# Fitting a nanobody to a charged edge of UPF0102 protein CSB33_01035

A site that mixes exposed charges with small hydrophobic patches poses an awkward chemical problem: a binder must displace water from the greasy parts while finding partners for the polar groups it covers. The bacterial UPF0102 protein CSB33_01035 offered such a site, where a helix bearing alanines and glutamates runs beside a strand carrying both acidic and basic side chains. All structures and effects on binding described here were computed, not measured.

Target sequence: MTALSRDFGRRCEERAAAWLAEQGYEILERNYVTPLGEIDLIARDRDVTVFIEVKARRDTRFGHPKQAVNRRKQEKLRRAGLFYLKSVQKTGCRMRFDVVAMIVPETGAPQMELIRNAF

Starting nanobody: QVQLVESGGGLVQVGGSLRLSCVVSGSIPSLGLLGWYRQAPGKRREMVADIYRSGSTKYAGSVKGRFTISRDNAKKTSYLQMNNVKPEDTGVYYCRLLTYGDYWGQGTQVTVSS

Modelled complex:
Amino acid sequence: MTALSRDFGRRCEERAAAWLAEQGYEILERNYVTPLGEIDLIARDRDVTVFIEVKARRDTRFGHPKQAVNRRKQEKLRRAGLFYLKSVQKTGCRMRFDVVAMIVPETGAPQMELIRNAF
Amino acid sequence: QVQLVESGGGLVQVGGSLRLSCVVSGSIPSLGLLGWYRQAPGKRREMVADIYRSGSTKYAGSVKGRFTISRDNAKKTSYLQMNNVKPEDTGVYYCRLLTYGDYWGQGTQVTVSS
């Protein structure tokens, strides 16, 4: 992963966090690192703890971003989510996995889509 | 309506210290993620430090070990302690609150002089 690609990803995650806050989410963590991997965003939607994967692309010339998270990544995210809940002593809380799909053009505002309960 | 008011900016000598404060006023359902960002002339606004509701923190690599973010939830205030400042720390510093909305202060100028 190049420095430019990492910077793009971080900026997209920042945009996603701001956008989710406007959608009524409380942002709890960004780029949360666990022994099982990094979680892009952790938020609260009412009484549900939500783990969020941000999927971003610069434009649509090569197709839309894949919204689906592959099964291996899903399992890693489930395990990382449980690790988080244990670390904050909230293992009894409901959890959910959302995806933010984002297309970022060279100019203009990004196109944002929230897929609730994606897996 | 929610307002964020920064204070504590000004002129500081290289190697010196400065403490920024941000007071959140207005009706909010929770005091969520608080952050400090900065913008130098001709550059993008960049994250300096975040402090999460849990109390955990994250820092930009360029300030780690020199700056400390903290929060006082009773006073609805976040602080940025800037130690051992460098010329590249010069810029406008913005307070940010992410809760059920994305809120920003007006900014306070920090100028590091040699």

Residues are numbered sequentially along each chain, rather than by an antibody scheme. Each trial was compared with the baseline, the best design up to that point.

## 1. Y100L+G101L

The first trial put leucines at neighboring CDR3 positions. Tyr100 had rested against target Gly24, Tyr25 and Glu26, while Gly101 made a backbone hydrogen bond with target Ala21. The pair was predicted to be harmful and was dropped. No reliable binding pose emerged. Losing the ring or crowding a close backbone approach could each explain that, but the mutations were not separated.

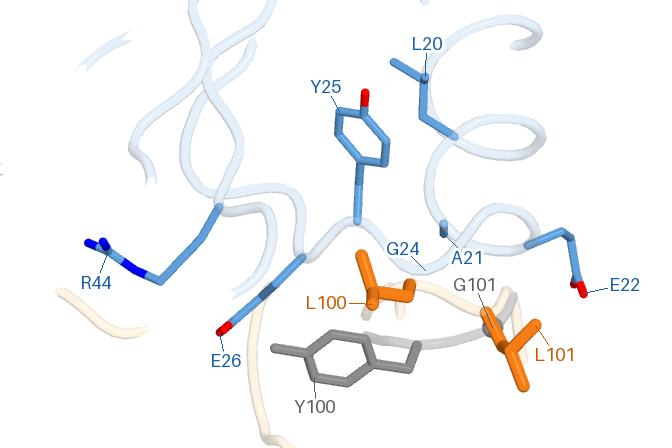
Y100L+G101L overlaid on the baseline pose near target Ala21, Gly24, Tyr25 and Glu26, with old side chains gray, new ones orange and target residues blue. Only one of the repeated predictions is pictured each time, with dashes for its possible hydrogen bonds; some don't hold up in repeat predictions, and the text doesn't count them.

## 2. R96Y

Arg96 in CDR3 formed a salt bridge with target Glu14, although it also lay near the like charge of target Arg30. Tyrosine here was computed to be strongly unfavorable, so arginine stayed. The variant could not be placed with confidence, suggesting that the salt bridge was worth more than any relief from repulsion, or that the ring fitted poorly.

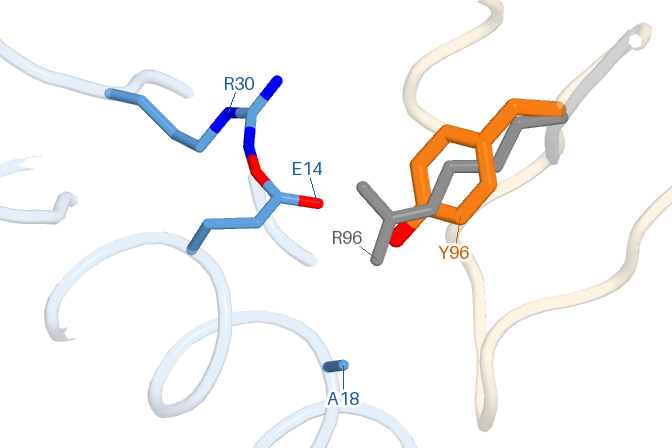
R96Y overlaid on the baseline pose beside target Glu14, Ala18 and Arg30.

## 3. K58N

Lys58 in CDR2 lay against target Asn31 and hydrogen-bonded to its backbone. Exchanging it for asparagine brought a large predicted loss, and the baseline stood. The docking became uncertain. Asparagine can donate hydrogen bonds too, but it lacks lysine's reach and charge, either of which may have mattered.

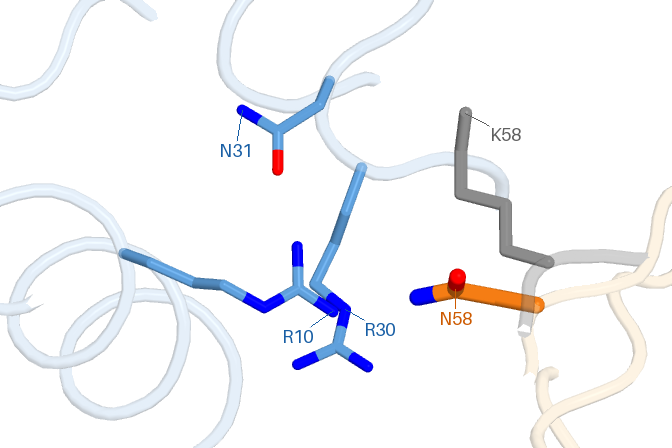
K58N near target Arg10, Arg30 and Asn31.

## 4. Y52Q

The CDR2 residue Tyr52 spread across target Leu28, Glu29 and Arg30. Glutamine was predicted to be tolerated, with no real change, and was not adopted. It kept contact with Glu29 and hydrogen-bonded to the Arg30 backbone. Binder Leu33 and Arg53 gained backbone bonds to target Ile27 and Leu28, while binder Tyr37 lost its bond to Arg30. New polar contacts may have offset the missing ring.

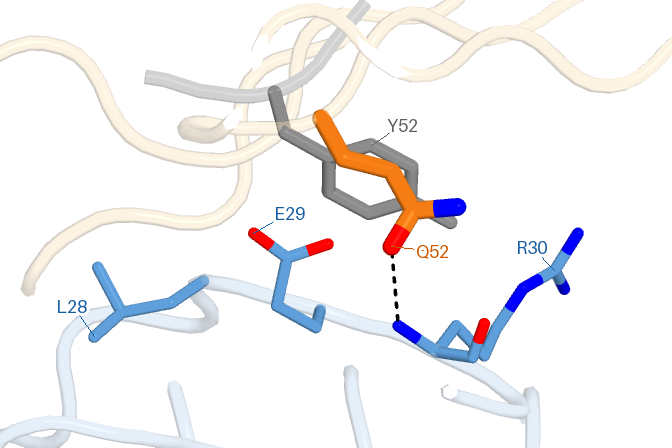
Y52Q alongside target Leu28, Glu29 and Arg30.

## 5. D50Y+Y100W

This trial enlarged both Asp50, the CDR2 salt-bridge partner of target Arg30, and Tyr100, which covered target Gly24 through Glu26. The combination was predicted to be severely damaging and was discarded. There was no dependable pose to inspect. Removing the acid is a plausible cause, though the bulk of either new ring could have contributed.

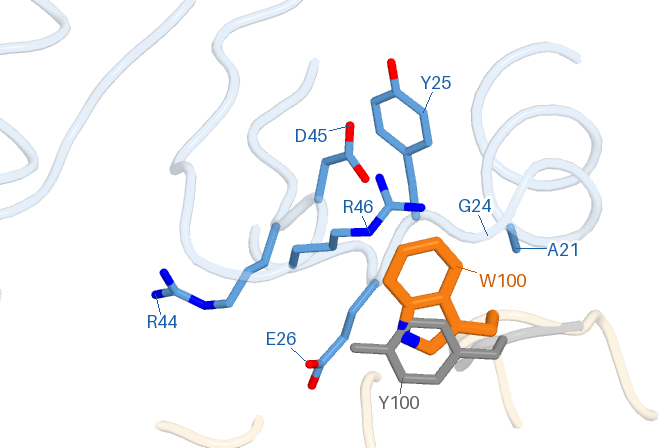
Y100W overlaid on the baseline pose near target Gly24, Tyr25, Glu26 and Arg44.

## 6. D102N

Asp102 in CDR3 sat against Ala18 on the target helix. Its amide counterpart gave a predicted loss, leaving the baseline unchanged. Asn102 touched target Glu22 as well as Ala18, and binder Leu98 reached Ala18, but binder Tyr37 lost its hydrogen bond to target Arg30. Removing a negative charge near a glutamate looks sensible, and these contacts do not readily explain the result.

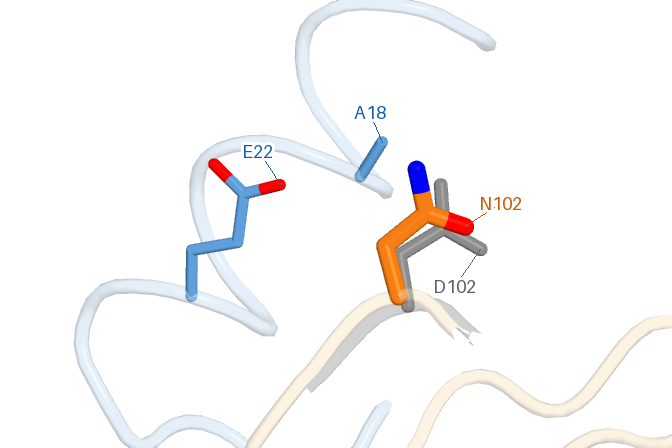
D102N next to target Ala18 and Glu22.

## 7. R53S+G101R

Arg53 in CDR2 lay against target Glu26 and formed a salt bridge with it, close to target Arg44. It became serine, while Gly101, backbone-bonded to target Ala21, became arginine. Together they were predicted to destabilize the complex greatly, and neither was kept. With no trustworthy pose, the lost ion pair and the added bulk beside the helix both remained suspects.

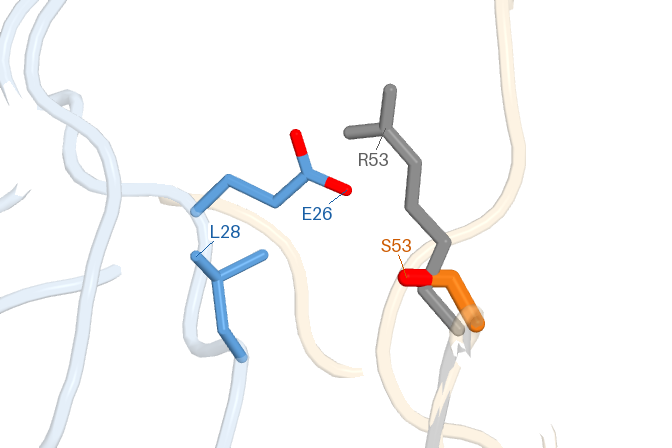
R53S overlaid on the baseline pose beside target Glu26 and Leu28.

## 8. D50N

Here Asp50, paired with target Arg30, was changed alone to asparagine. The mutation was computed to be highly unfavorable and was rejected. The model no longer settled on a convincing complex. Because asparagine is almost the same size as aspartate, the negative charge was most likely what this position needed.

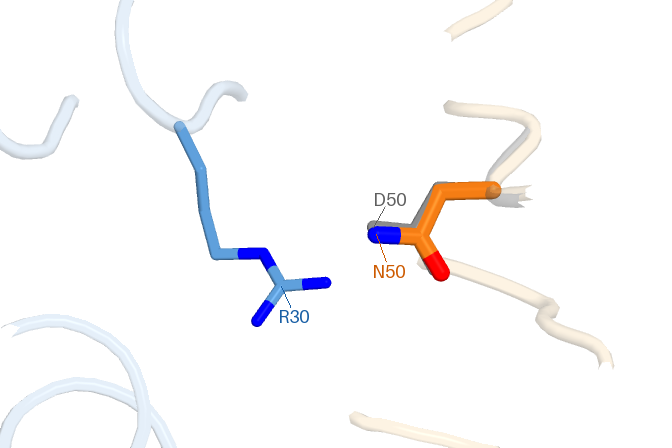
D50N overlaid on the baseline pose facing target Arg30.

## 9. D50E+D102N

The acid facing target Arg30 was lengthened from Asp50 to glutamate, and Asp102, against target Ala18, again became asparagine. This produced a large predicted gain and became the new baseline.

Glu50 kept the salt bridge and also packed against Arg30, while Asn102 contacted Ala18 and target Glu22. Binder Leu33 and Arg53 gained backbone hydrogen bonds to target Ile27 and Leu28, although the bond from binder Tyr37 to Arg30 disappeared. Since D102N alone had been unfavorable, Glu50 probably drove the gain, perhaps because its extra reach let the nanobody settle along the strand. It was not tested alone, however, and the mutations may have cooperated.

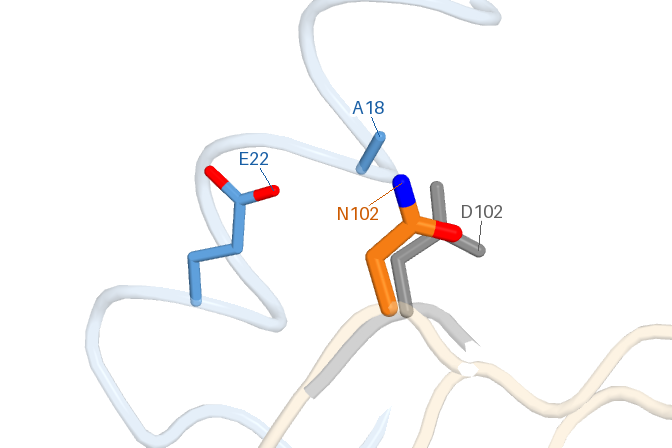
D102N beside target Ala18 and Glu22.

## 10. K58N

Lys58 still contacted target Asn31 and bonded to its backbone when asparagine was tried on the new baseline. Once again the mutation was predicted to be very harmful, and lysine was retained. The pose was again unreliable, so the preference for a long, basic side chain appeared to hold in both backgrounds.

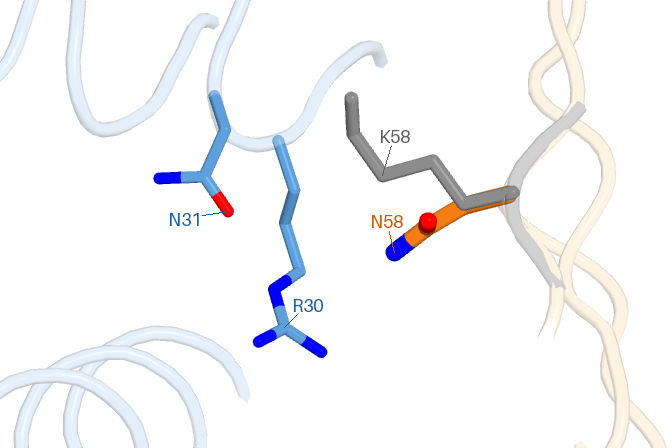
K58N overlaid on the baseline pose near target Arg30 and Asn31.

## 11. S30G+Y52R

Ser30 in CDR1, hydrogen-bonded to target Glu26, became glycine, and Tyr52, lying over target Leu28 through Arg30, became arginine. The result was a heavy predicted loss, and both were abandoned. No well-defined complex was obtained. Glycine removed a hydroxyl and arginine may have put positive charge too near target Arg30, but the blame cannot be apportioned.

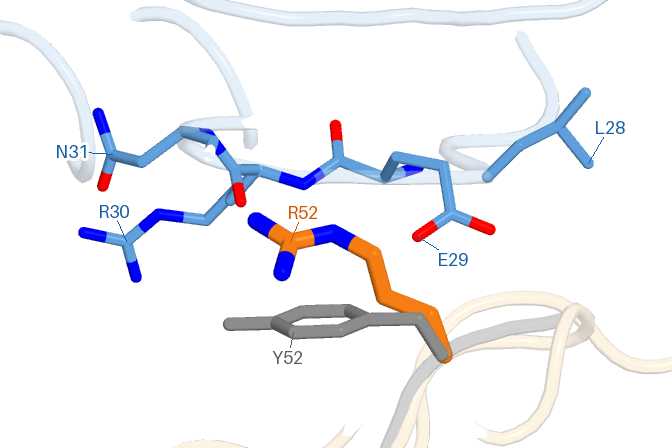
Y52R overlaid on the baseline pose by target Leu28, Glu29, Arg30 and Asn31.

## 12. T99S

Thr99 in CDR3 packed against target Glu26. Trimming away its methyl group was predicted to be advantageous, and the serine variant became the baseline. Ser99 only grazed target Ala21, Tyr25 and Glu26. Its neighbors gained instead: Leu98 packed against target Ala18, and Asn102 hydrogen-bonded to target Glu22. The smaller, unbranched residue may have let the loop sit better against the helix. Binder Lys58 lost its bond to target Asn31, so that bond alone probably did not explain the earlier preference for lysine.

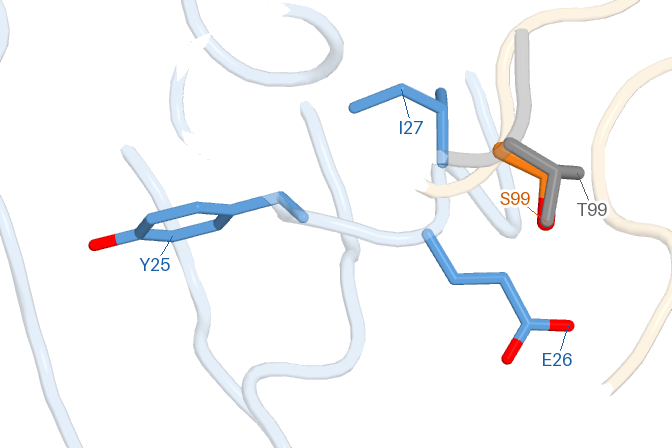
T99S near target Tyr25, Glu26 and Ile27.

## 13. R53K+N102Y

Arg53, which paired with target Glu26 and touched target Leu28, became lysine. Asn102, now bonded to target Glu22, became tyrosine. These mutations were predicted to destabilize the complex and were not carried forward. Lys53 preserved the salt bridge, but Tyr102 lay against target Ala18 and Glu22 without the hydrogen bond, and binder Glu50 lost its packing against target Arg30. The added ring apparently could not compensate, although neither mutation was isolated.

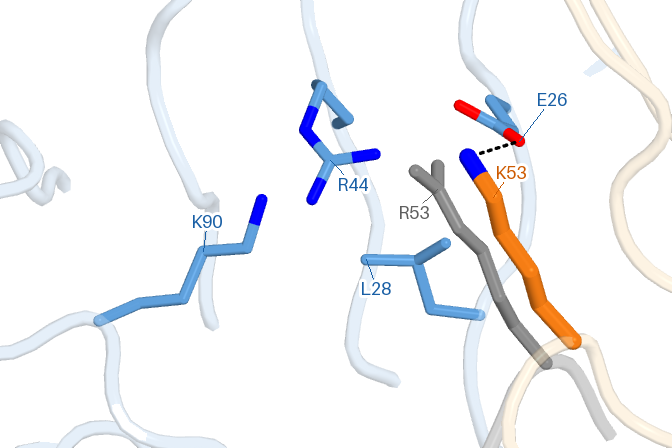
R53K among target Glu26, Leu28, Arg44 and Lys90.

## 14. R53M+N102I

The same positions next received hydrophobic residues in place of Arg53 and Asn102, the partners of target Glu26 and Glu22. This was predicted to be very damaging, and the baseline held. Met53 kept contact with target Leu28 and Ile102 touched Ala18 and Glu22, but both the salt bridge and the side-chain hydrogen bond were gone. Binder Glu50 again lost packing. The steeper loss than in trial 13 is consistent with position 53 needing a positive charge, though position 102 differed too.

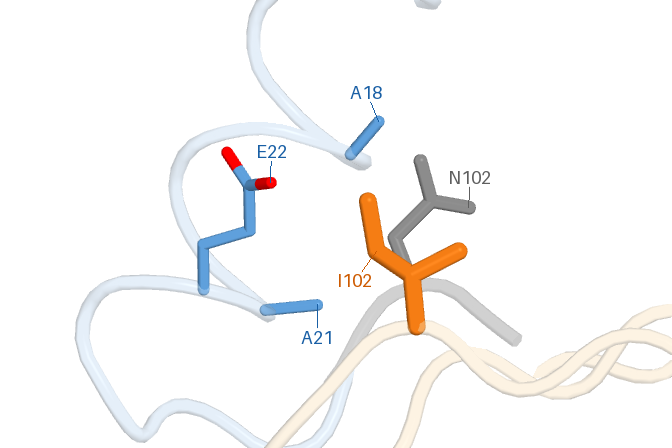
N102I against target Ala18, Ala21 and Glu22.

## 15. S30H

Binder Ser30, hydrogen-bonded to target Glu26, was replaced by histidine. The exchange was computed to be unfavorable, so serine remained. His30 scarcely reached Glu26 and made no equivalent bond. The small hydroxyl probably met the carboxylate at a distance and angle that the ring could not reproduce.

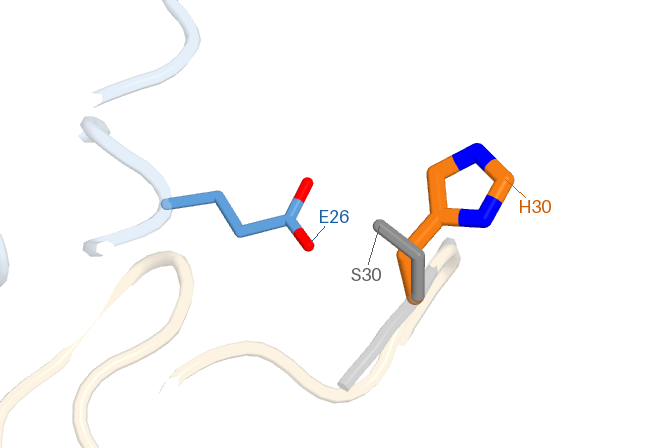
S30H near target Glu26.

## 16. Y52Q

Glutamine was tried again in place of Tyr52, which still covered target Leu28, Glu29 and Arg30. This time it gave a large predicted loss and was rejected. No credible pose remained. The backbone bonds gained in trial 4 had since appeared with tyrosine in place, so glutamine may have had little left to offer in exchange for the ring. A substitution's predicted tolerance evidently depended on its background.

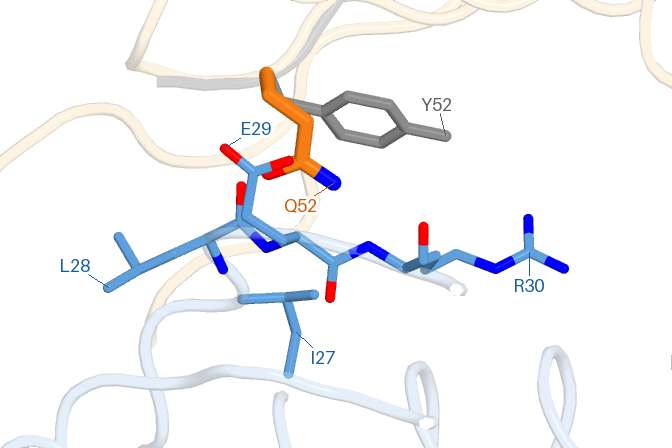
Y52Q overlaid on the baseline pose along target Ile27, Leu28, Glu29 and Arg30.

## What this target wants from a binder

The best design came from trial 12 and carried D50E+T99S+D102N. It had a confidently modelled interface and a large predicted gain over the start.

Final nanobody: QVQLVESGGGLVQVGGSLRLSCVVSGSIPSLGLLGWYRQAPGKRREMVAEIYRSGSTKYAGSVKGRFTISRDNAKKTSYLQMNNVKPEDTGVYYCRLLSYGNYWGQGTQVTVSS

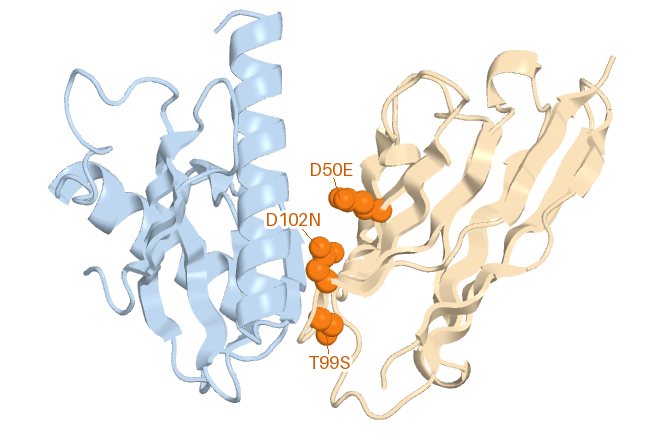
The final complex, with the target pale blue, the binder pale orange and side chains that differ from the start as orange spheres.

Along the target strand, the predictions favor an acid at binder position 50, probably best as glutamate, to pair with Arg30, and tyrosine at 52 to cover Leu28 through Arg30. They favor a base at 53 and a small hydroxyl at 30 for target Glu26, while binder Ser54 bonds to Glu29. Binder Leu33 and Leu98 supply hydrophobic packing and backbone bonds to target Ile27, with Leu98 also covering the helix alanines.

In CDR3, the predictions favor serine at 99 and, in the final background, asparagine at 102 to meet target Glu22. Tyr100 and Gly101 bond to the backbone of target Tyr25 and Ala21 and seem best preserved, although they were only mutated in pairs. Lys58 and Arg96 also look worth keeping, even though neither featured among the final design's main contacts.

The predictions argue against neutralizing position 50, enlarging position 30, or trading the glutamates' polar partners for hydrophobic bulk. The changes that lasted were all chemically modest, and their predicted value came with a closer fit of the surrounding residues.